Client: The target is a DUF1330 domain-containing protein from Xanthomonadaceae.

Target sequence: MSAYLIGNVEIHDEHTIDEYRRRALPLVEKFGGKAIVIDATPVYFEGNWIPRNMILLEFPSLSAIRSLLSSPEYAPLAAMRQSSAHTDLVAFGAD

Starting antibody Fv: VH: QVQLQESGPGLVKPSETLSLTCTVSGGSIEYRTHLWTWIRQSPGKGLEWIGHILSYGETNYNPSLKSRLTISIDTSKTQFSLKLSSVTAADTAIYYCVRPNKSNRSAIWGQGTMVTVSS VL: DIQMTQSPSSLSASVGDRVTITCQASQDVLRLLNWYQQKPGKAPKLLIYDADRLQTGVPSRFSGSGSGTDFTFTISSLQPEDIATYFCQHTREPPPAFGGGTKVEIK

Modelled complex:
Amino acid sequence: MSAYLIGNVEIHDEHTIDEYRRRALPLVEKFGGKAIVIDATPVYFEGNWIPRNMILLEFPSLSAIRSLLSSPEYAPLAAMRQSSAHTDLVAFGAD
Amino acid sequence: QVQLQESGPGLVKPSETLSLTCTVSGGSIEYRTHLWTWIRQSPGKGLEWIGHILSYGETNYNPSLKSRLTISIDTSKTQFSLKLSSVTAADTAIYYCVRPNKSNRSAIWGQGTMVTVSS
Amino acid sequence: DIQMTQSPSSLSASVGDRVTITCQASQDVLRLLNWYQQKPGKAPKLLIYDADRLQTGVPSRFSGSGSGTDFTFTISSLQPEDIATYFCQHTREPPPAFGGGTKVEIK
Repeated sequence: MSAYLIGNVEIHDEHTIDEYRRRALPLVEKFGGKAIVIDATPVYFEGNWIPRNMILLEFPSLSAIRSLLSSPEYAPLAAMRQSSAHTDLVAFGAD
Repeated sequence: QVQLQESGPGLVKPSETLSLTCTVSGGSIEYRTHLWTWIRQSPGKGLEWIGHILSYGETNYNPSLKSRLTISIDTSKTQFSLKLSSVTAADTAIYYCVRPNKSNRSAIWGQGTMVTVSS
Repeated sequence: DIQMTQSPSSLSASVGDRVTITCQASQDVLRLLNWYQQKPGKAPKLLIYDADRLQTGVPSRFSGSGSGTDFTFTISSLQPEDIATYFCQHTREPPPAFGGGTKVEIK
């Protein structure tokens, strides 16, 4: 059973986001995650939601996602991401 | 500040290949969110999207031009290019290089270059 | 492919007049529609994106509305500097197609 972290990442500082990704991906892996897609351009079928740039990460559980996002190692990376992009993050899947 | 400048011959003979280069200055050509795009404008067809290329080589072409069209990128020269084969008078237009950012709605336009197809 | 039909092709109005331009898509484009301004000898400039959202730095006299297939662009009070050609573009899917344009002139 898996859990998934989904994001809409609207980048306004590409240089900082590239640095964030370089530092964040090893940490994602440390918490058991893997990137399925990065910088995905959505295809729009219906509705008013217009995400622009999507990511999908897979983790063994929602607990793994919570552990990553609350970790001290991630805190400065979260600040880097938030300063360089507007982000909407949600997760779903198994505990 | 990022700037785009089109270059290439302003006159091309019918049946030959139109070749243009866009030189990118003041910024990186390697960001994955940037769509390196060609758009043309003519009195007969107005504004027409030609196609785009991403920094890692993925392309998307207007179906109406696809059989004659190649868009390429050279990240070491910070350039991307357009080749359109077998041109006719219908290909006479102002050609713009454009950099839309797919993660936001911004874009940077070159100033455009006129290409005339004539004997 | 999705075509955009824009009307009128040209119009003439006085300073201070309300100007309305329409675009119709051949298929549903949701709210994925942009409006551009182009002055002679210059590249197009984005004014409105996603049907009704103003681009940064664009005066509030410009507005857009609509969804699906029918879209409207409005200049609430025409100014001399608004003389230009205006056109719409859908961004639903490749190829993103433009409308034929509307040339706006001052009487």

Consultant: Every structure and binding outcome here is computed, with no affinity measurement behind it.

Client: Numbering each chain sequentially, the first round changes H:Ile29 to Tyr. Should I worry about binding?

Consultant: Yes, it is predicted to worsen greatly, and no reliable pose emerges. H:Ile29 makes no steady target contact, so perhaps the bulky ring disturbs its loop, CDR-H1.

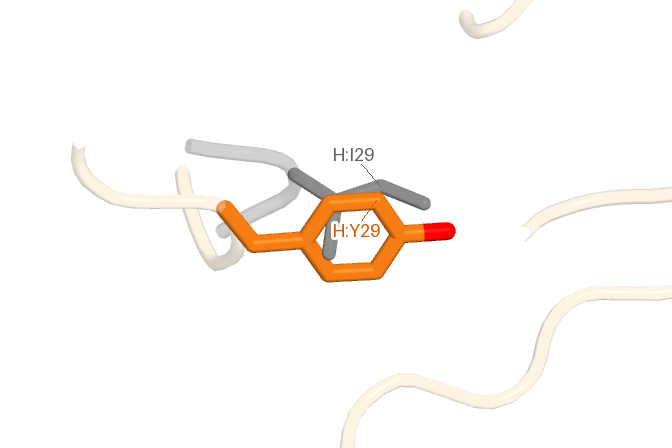
H:Ile29 to Tyr, with no target residue near enough to draw; close-ups show old side chains gray, new ones orange and target residues blue. Dashes in these pictures mark polar contacts in a single prediction; some don't hold up in repeat predictions, and the text doesn't count them.

Client: Does H:Arg105 to Gln make the association less stable?

Consultant: Yes, far less stable in the prediction, with no dependable pose. This CDR-H3 arginine forms a salt bridge with target Glu10 and lies against target Arg52 despite their like charges. Neutral glutamine cannot keep that bridge, which may explain the loss.

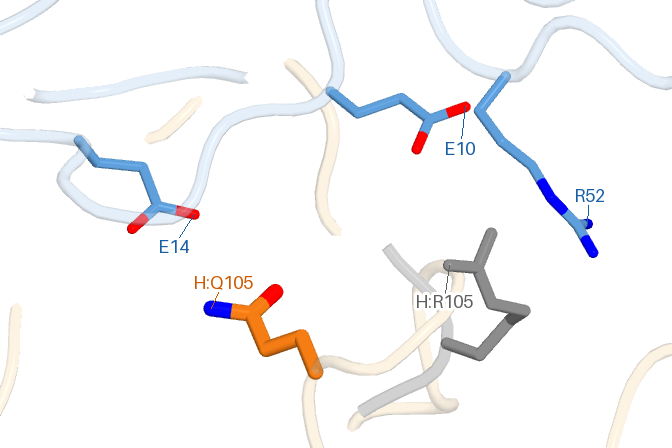
H:Arg105 to Gln, overlaid on the parent's pose, with target Glu10, Glu14 and Arg52.

Client: Is combining H:Ile29 to Leu, H:Arg32 to Ser and H:Leu35 to Tyr likely to be harmful?

Consultant: Yes, the prediction is worse. H:Ser32 replaces a salt bridge to target Asp39 with a hydrogen bond, and H:Lys102 loses that residue's backbone. H:Tyr35 only grazes target Thr41, and H:Leu29 makes no steady contact. A looser hold on Asp39 is a plausible cause.

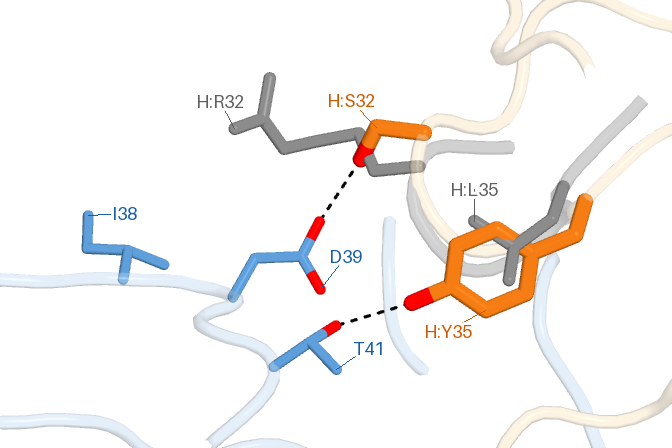
H:Arg32 to Ser and H:Leu35 to Tyr, with target Ile38, Asp39 and Thr41.

Client: What follows from H:Asn101 to Arg, L:Leu30 to Gln and L:Arg31 to Tyr?

Consultant: Predicted binding becomes much weaker, with no credible pose. In the parent sequence, H:Asn101 hydrogen-bonds to target Glu14, L:Leu30 rests on target Tyr44 and Glu46, and L:Arg31 touches target Ile50 and bonds to the Asn48 backbone. Any of these could be what matters.

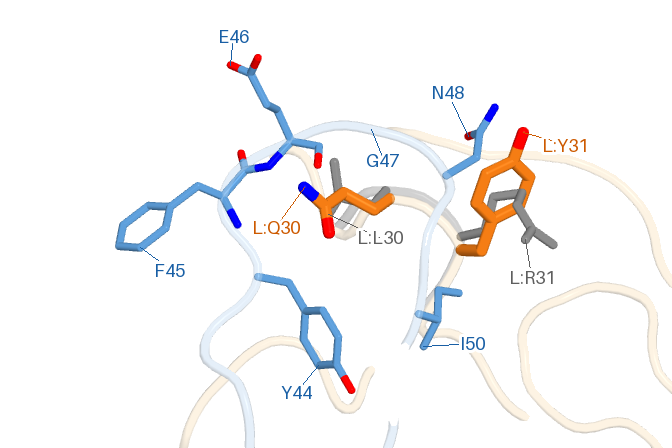
L:Leu30 to Gln and L:Arg31 to Tyr, overlaid on the parent's pose, with target Tyr44 through Asn48 and Ile50.

Client: Tell me what L:Thr91 to Asp does to affinity.

Consultant: It raises predicted affinity. The threonine in CDR-L3 has no steady partner, whereas aspartate forms a salt bridge with target Arg52, joining L:Asp50. Extra negative charge probably suits an arginine that also has H:Arg105 nearby. This becomes the parent sequence.

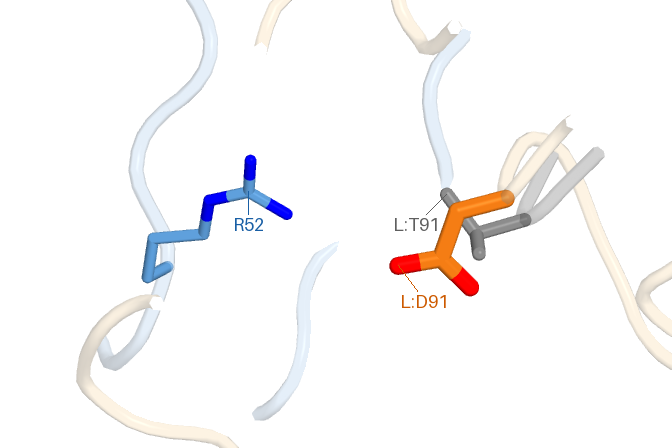
L:Thr91 to Asp, with target Arg52.

Client: Choose a label for H:Ile29 to Tyr on this parent: beneficial, detrimental or neutral.

Consultant: Strongly detrimental, as modelled. The tyrosine makes no steady contact, but its neighbours suffer: H:Tyr31 leaves target His15, and H:Thr33 loses its hydrogen bond to target Glu14. A new salt bridge from H:Arg99 to Glu14 does not compensate. Again, loop distortion seems plausible.

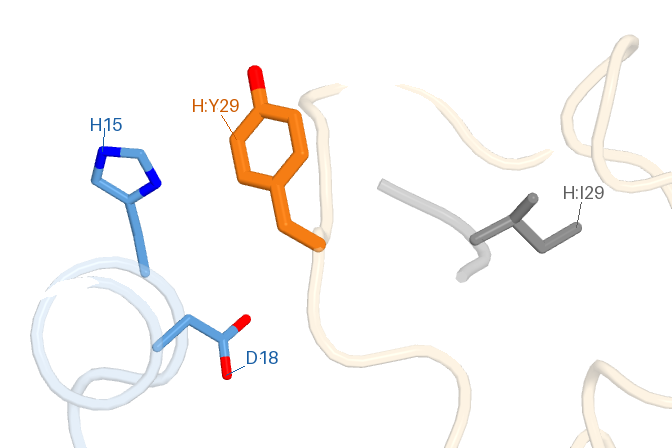
H:Ile29 to Tyr, with the old binder overlaid on the new pose, near target His15 and Asp18.

Client: Might H:Ile29 to Tyr, H:Tyr56 to Asp and H:Arg105 to Gln together wreck binding?

Consultant: Yes, binding is predicted to worsen sharply. The pose shifts, H:Gln105 contacts target Ile11 and Glu14 instead of Glu10 and Arg52, and H:Tyr31 loses target Glu14 and His15. Neither H:Tyr29 nor H:Asp56 makes steady contact. The mutations at H:29 and H:105 each fare badly alone, so H:Asp56 cannot be judged.

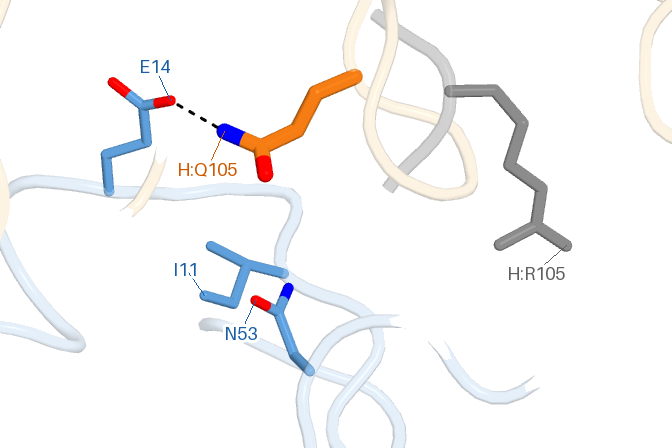
H:Arg105 to Gln, with the old binder overlaid on the new pose, near target Ile11, Glu14 and Asn53.

Client: Does L:Asp50 to Gln destabilize the association?

Consultant: Yes, the computed association is less stable. Glutamine in CDR-L2 still lies against target Ile50, but the salt bridge to target Arg52 goes, as does the one from L:Asp91. That suggests L:Asp50 holds the arginine where both acids can reach it.

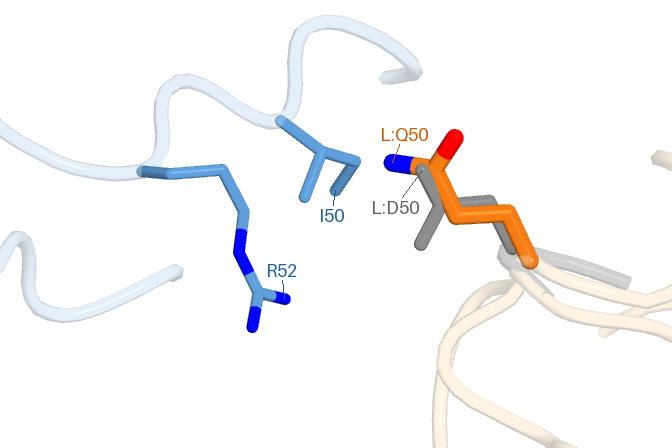
L:Asp50 to Gln, with target Ile50 and Arg52.

Client: Would H:Arg32 to Ser, L:Leu30 to Gln, L:Asp50 to Gly and L:Arg92 to Ala be harmful?

Consultant: Likely very harmful, and the prediction finds no convincing pose. H:Arg32 only brushes target Asp39 in this parent. The others supply packing on target Tyr44, Glu46 and Ile50, a salt bridge to Arg52 and a hydrogen bond to the Tyr44 backbone, so much of the light chain's grip is changed at once.

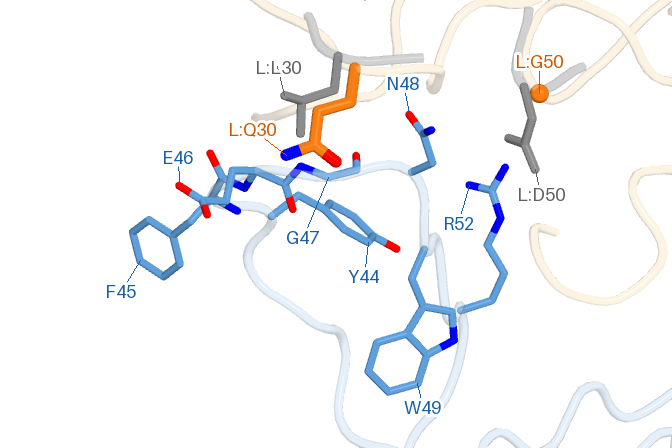
L:Leu30 to Gln and L:Asp50 to Gly, overlaid on the parent's pose, with target Tyr44 through Trp49 and Arg52.

Client: What consequence do H:Glu58 to Ser, H:Pro100 to Val, H:Lys102 to Arg and L:Asp91 to Thr have?

Consultant: Predicted binding becomes stronger. H:Arg102 keeps lysine's hydrogen bonds to target Thr41 and the Asp39 backbone, and adds Asn53 and the Arg52 backbone. Its branched tip may outweigh the lost L:Asp91 salt bridge, though H:Ser58 and H:Val100, without steady contacts, could help indirectly. All four mutations carry forward.

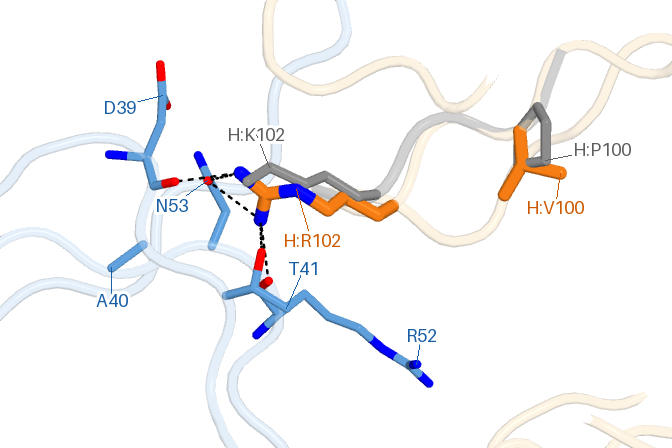
H:Lys102 to Arg and H:Pro100 to Val, with target Asp39, Ala40, Thr41, Arg52 and Asn53.

Client: What do H:Tyr31 to Lys, H:Thr33 to Asn and H:Asn104 to Leu do to affinity?

Consultant: They lower predicted affinity greatly. H:Lys31 trades packing on target Glu14 for a salt bridge to Asp18, and H:Asn33 moves from target Asp39 to Glu14. H:Leu104 packs against target Ile11, His12 and Glu14, but asparagine's bond to the Ile11 backbone is gone. H:Asn101 also loses that backbone, and H:His34 loses Glu14. The new contacts seem poor substitutes.

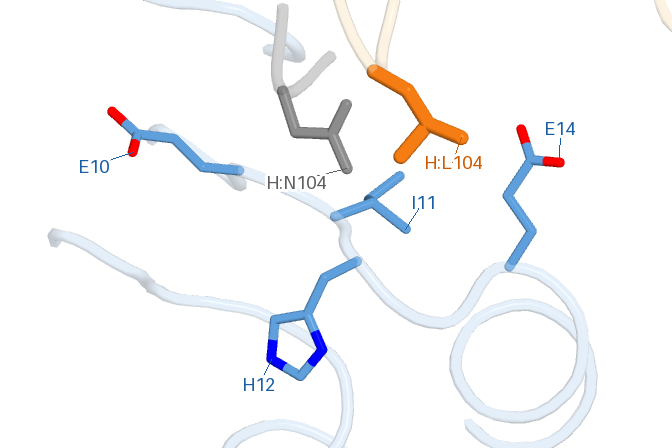
H:Asn104 to Leu, with target Glu10, Ile11, His12 and Glu14.

Client: Is H:His34 to Leu beneficial, detrimental or neutral?

Consultant: Detrimental, by prediction. Histidine both packs against and hydrogen-bonds to target Glu14, while leucine scarcely reaches it and offers the carboxylate no polar partner. New H:Tyr31 contacts with target His15 and Asp18 apparently cannot make up for that.

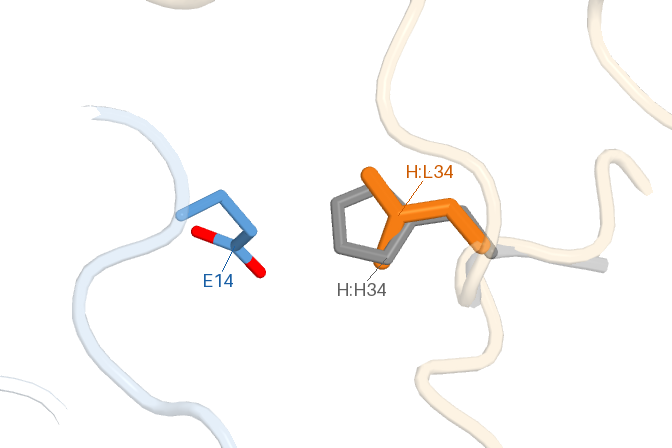
H:His34 to Leu, with target Glu14.

Client: Should I worry about H:Tyr31 to Ala, H:Asn104 to Arg and L:Leu32 to Phe?

Consultant: Yes, predicted binding is far worse, without a trustworthy pose. Alanine removes the ring lying on target Glu14. Arginine may be too long where H:Asn104 bonds to the target Ile11 backbone, and phenylalanine may crowd target Tyr44 and Ile50, where leucine sits. Their effects cannot be separated.

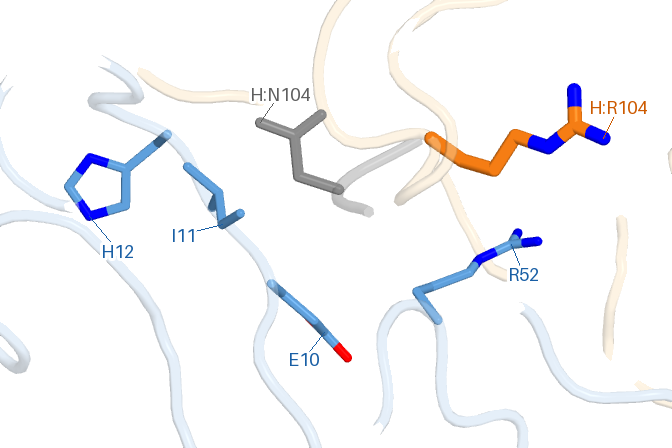
H:Asn104 to Arg, with target Glu10, Ile11, His12 and Arg52.

Client: Do H:Leu54 to Asp, L:Thr91 to Asp and L:Pro96 to Glu make the association less stable?

Consultant: No, it is modelled as more stable. L:Asp91 regains its salt bridge to target Arg52, consistent with its earlier benefit alone. H:Asp54 and L:Glu96 make no steady contact, leaving their contribution unclear. L:Arg53 takes over target Glu10 from H:Arg105, and L:Leu30 reaches target Ile50. This becomes the parent sequence.

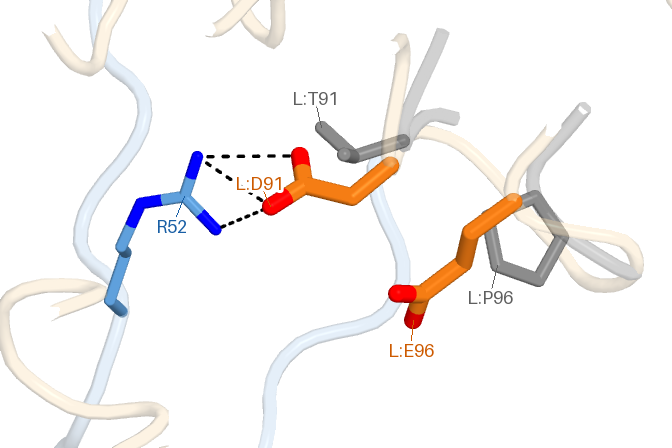
L:Thr91 to Asp and L:Pro96 to Glu, with target Arg52.

Client: Are H:Arg102 to Ala, H:Ser103 to Thr, L:Arg31 to Ser and L:Asp91 to Gly likely to be harmful?

Consultant: Yes, severely so in the prediction. H:Ala102 gives up arginine's hydrogen-bond network, and L:Gly91 loses the bridge to target Arg52, which together probably account for much of the drop. H:Thr103 keeps serine's contacts with target Glu10, Ile11 and Asn53, and L:Ser31 still bonds to target Asn48.

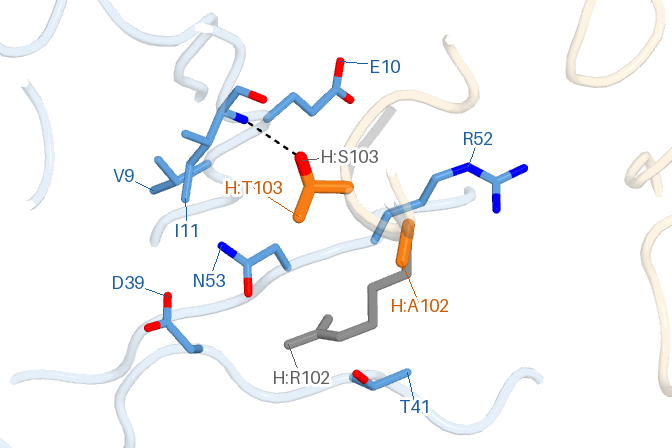
H:Ser103 to Thr and H:Arg102 to Ala, with target Val9, Glu10, Ile11, Asp39, Thr41, Arg52 and Asn53.

Client: What follows from H:His34 to Tyr, H:Arg102 to Lys, L:Arg53 to Lys and L:Asp91 to Ser?

Consultant: Expected binding becomes much weaker. H:Tyr34 preserves the contacts with target Glu14, but H:Lys102 holds only target Thr41. L:Lys53 drops target Glu10, which returns to H:Arg105, and L:Ser91 drops target Arg52. Keeping the positive charges seems insufficient, though the lost acid may matter too.

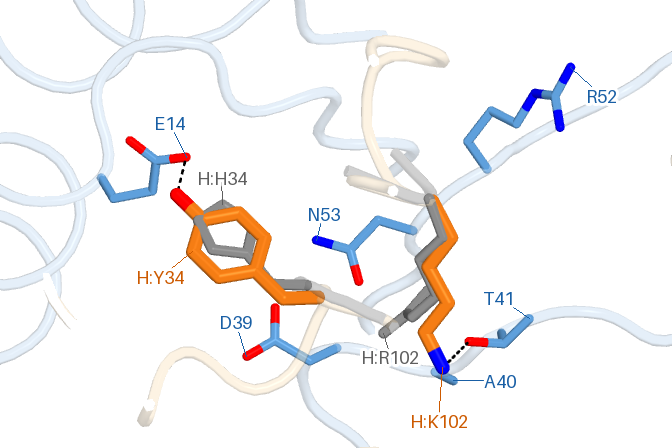
H:Arg102 to Lys and H:His34 to Tyr, with target Glu14, Asp39, Ala40, Thr41, Arg52 and Asn53.

Client: Which design is best overall, and what does this target want?

Consultant: The design from round fourteen is predicted to bind far better than the start, with a confidently modelled interface. It carries H:Asp54, H:Ser58, H:Val100, H:Arg102, L:Asp91 and L:Glu96.

Final sequence: VH: QVQLQESGPGLVKPSETLSLTCTVSGGSIEYRTHLWTWIRQSPGKGLEWIGHIDSYGSTNYNPSLKSRLTISIDTSKTQFSLKLSSVTAADTAIYYCVRVNRSNRSAIWGQGTMVTVSS VL: DIQMTQSPSSLSASVGDRVTITCQASQDVLRLLNWYQQKPGKAPKLLIYDADRLQTGVPSRFSGSGSGTDFTFTISSLQPEDIATYFCQHDREPPEAFGGGTKVEIK

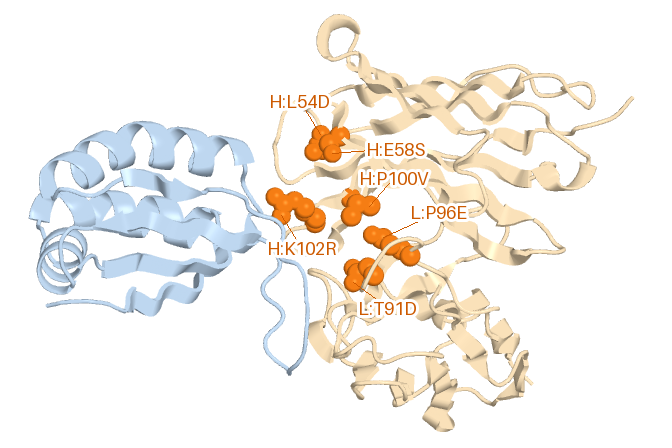
The final complex, target pale blue and binder pale orange, with side chains that differ from the start as orange spheres.

Consultant: The predictions favor acids at L:50 and L:91 around target Arg52, and an arginine, L:53 or H:105, facing target Glu10. They favor hydrogen-bonding partners for target Glu14 at H:34 and H:101, with H:Tyr31 packed alongside.

On evidence from combined mutations, they also favor arginine at H:102 spanning target Asp39, Thr41, Arg52 and Asn53, and small polar residues at H:103 and H:104 for the target Ile11 backbone. The best design also keeps H:Arg32 on target Asp39, leucines at L:30 and L:32 on target Tyr44 and Ile50, and L:Arg31 and L:Arg92 bonded to nearby target backbone.

They disfavor glutamine at L:50 or H:105, leucine at H:34, and tyrosine at H:29, which is costly even without a steady target contact.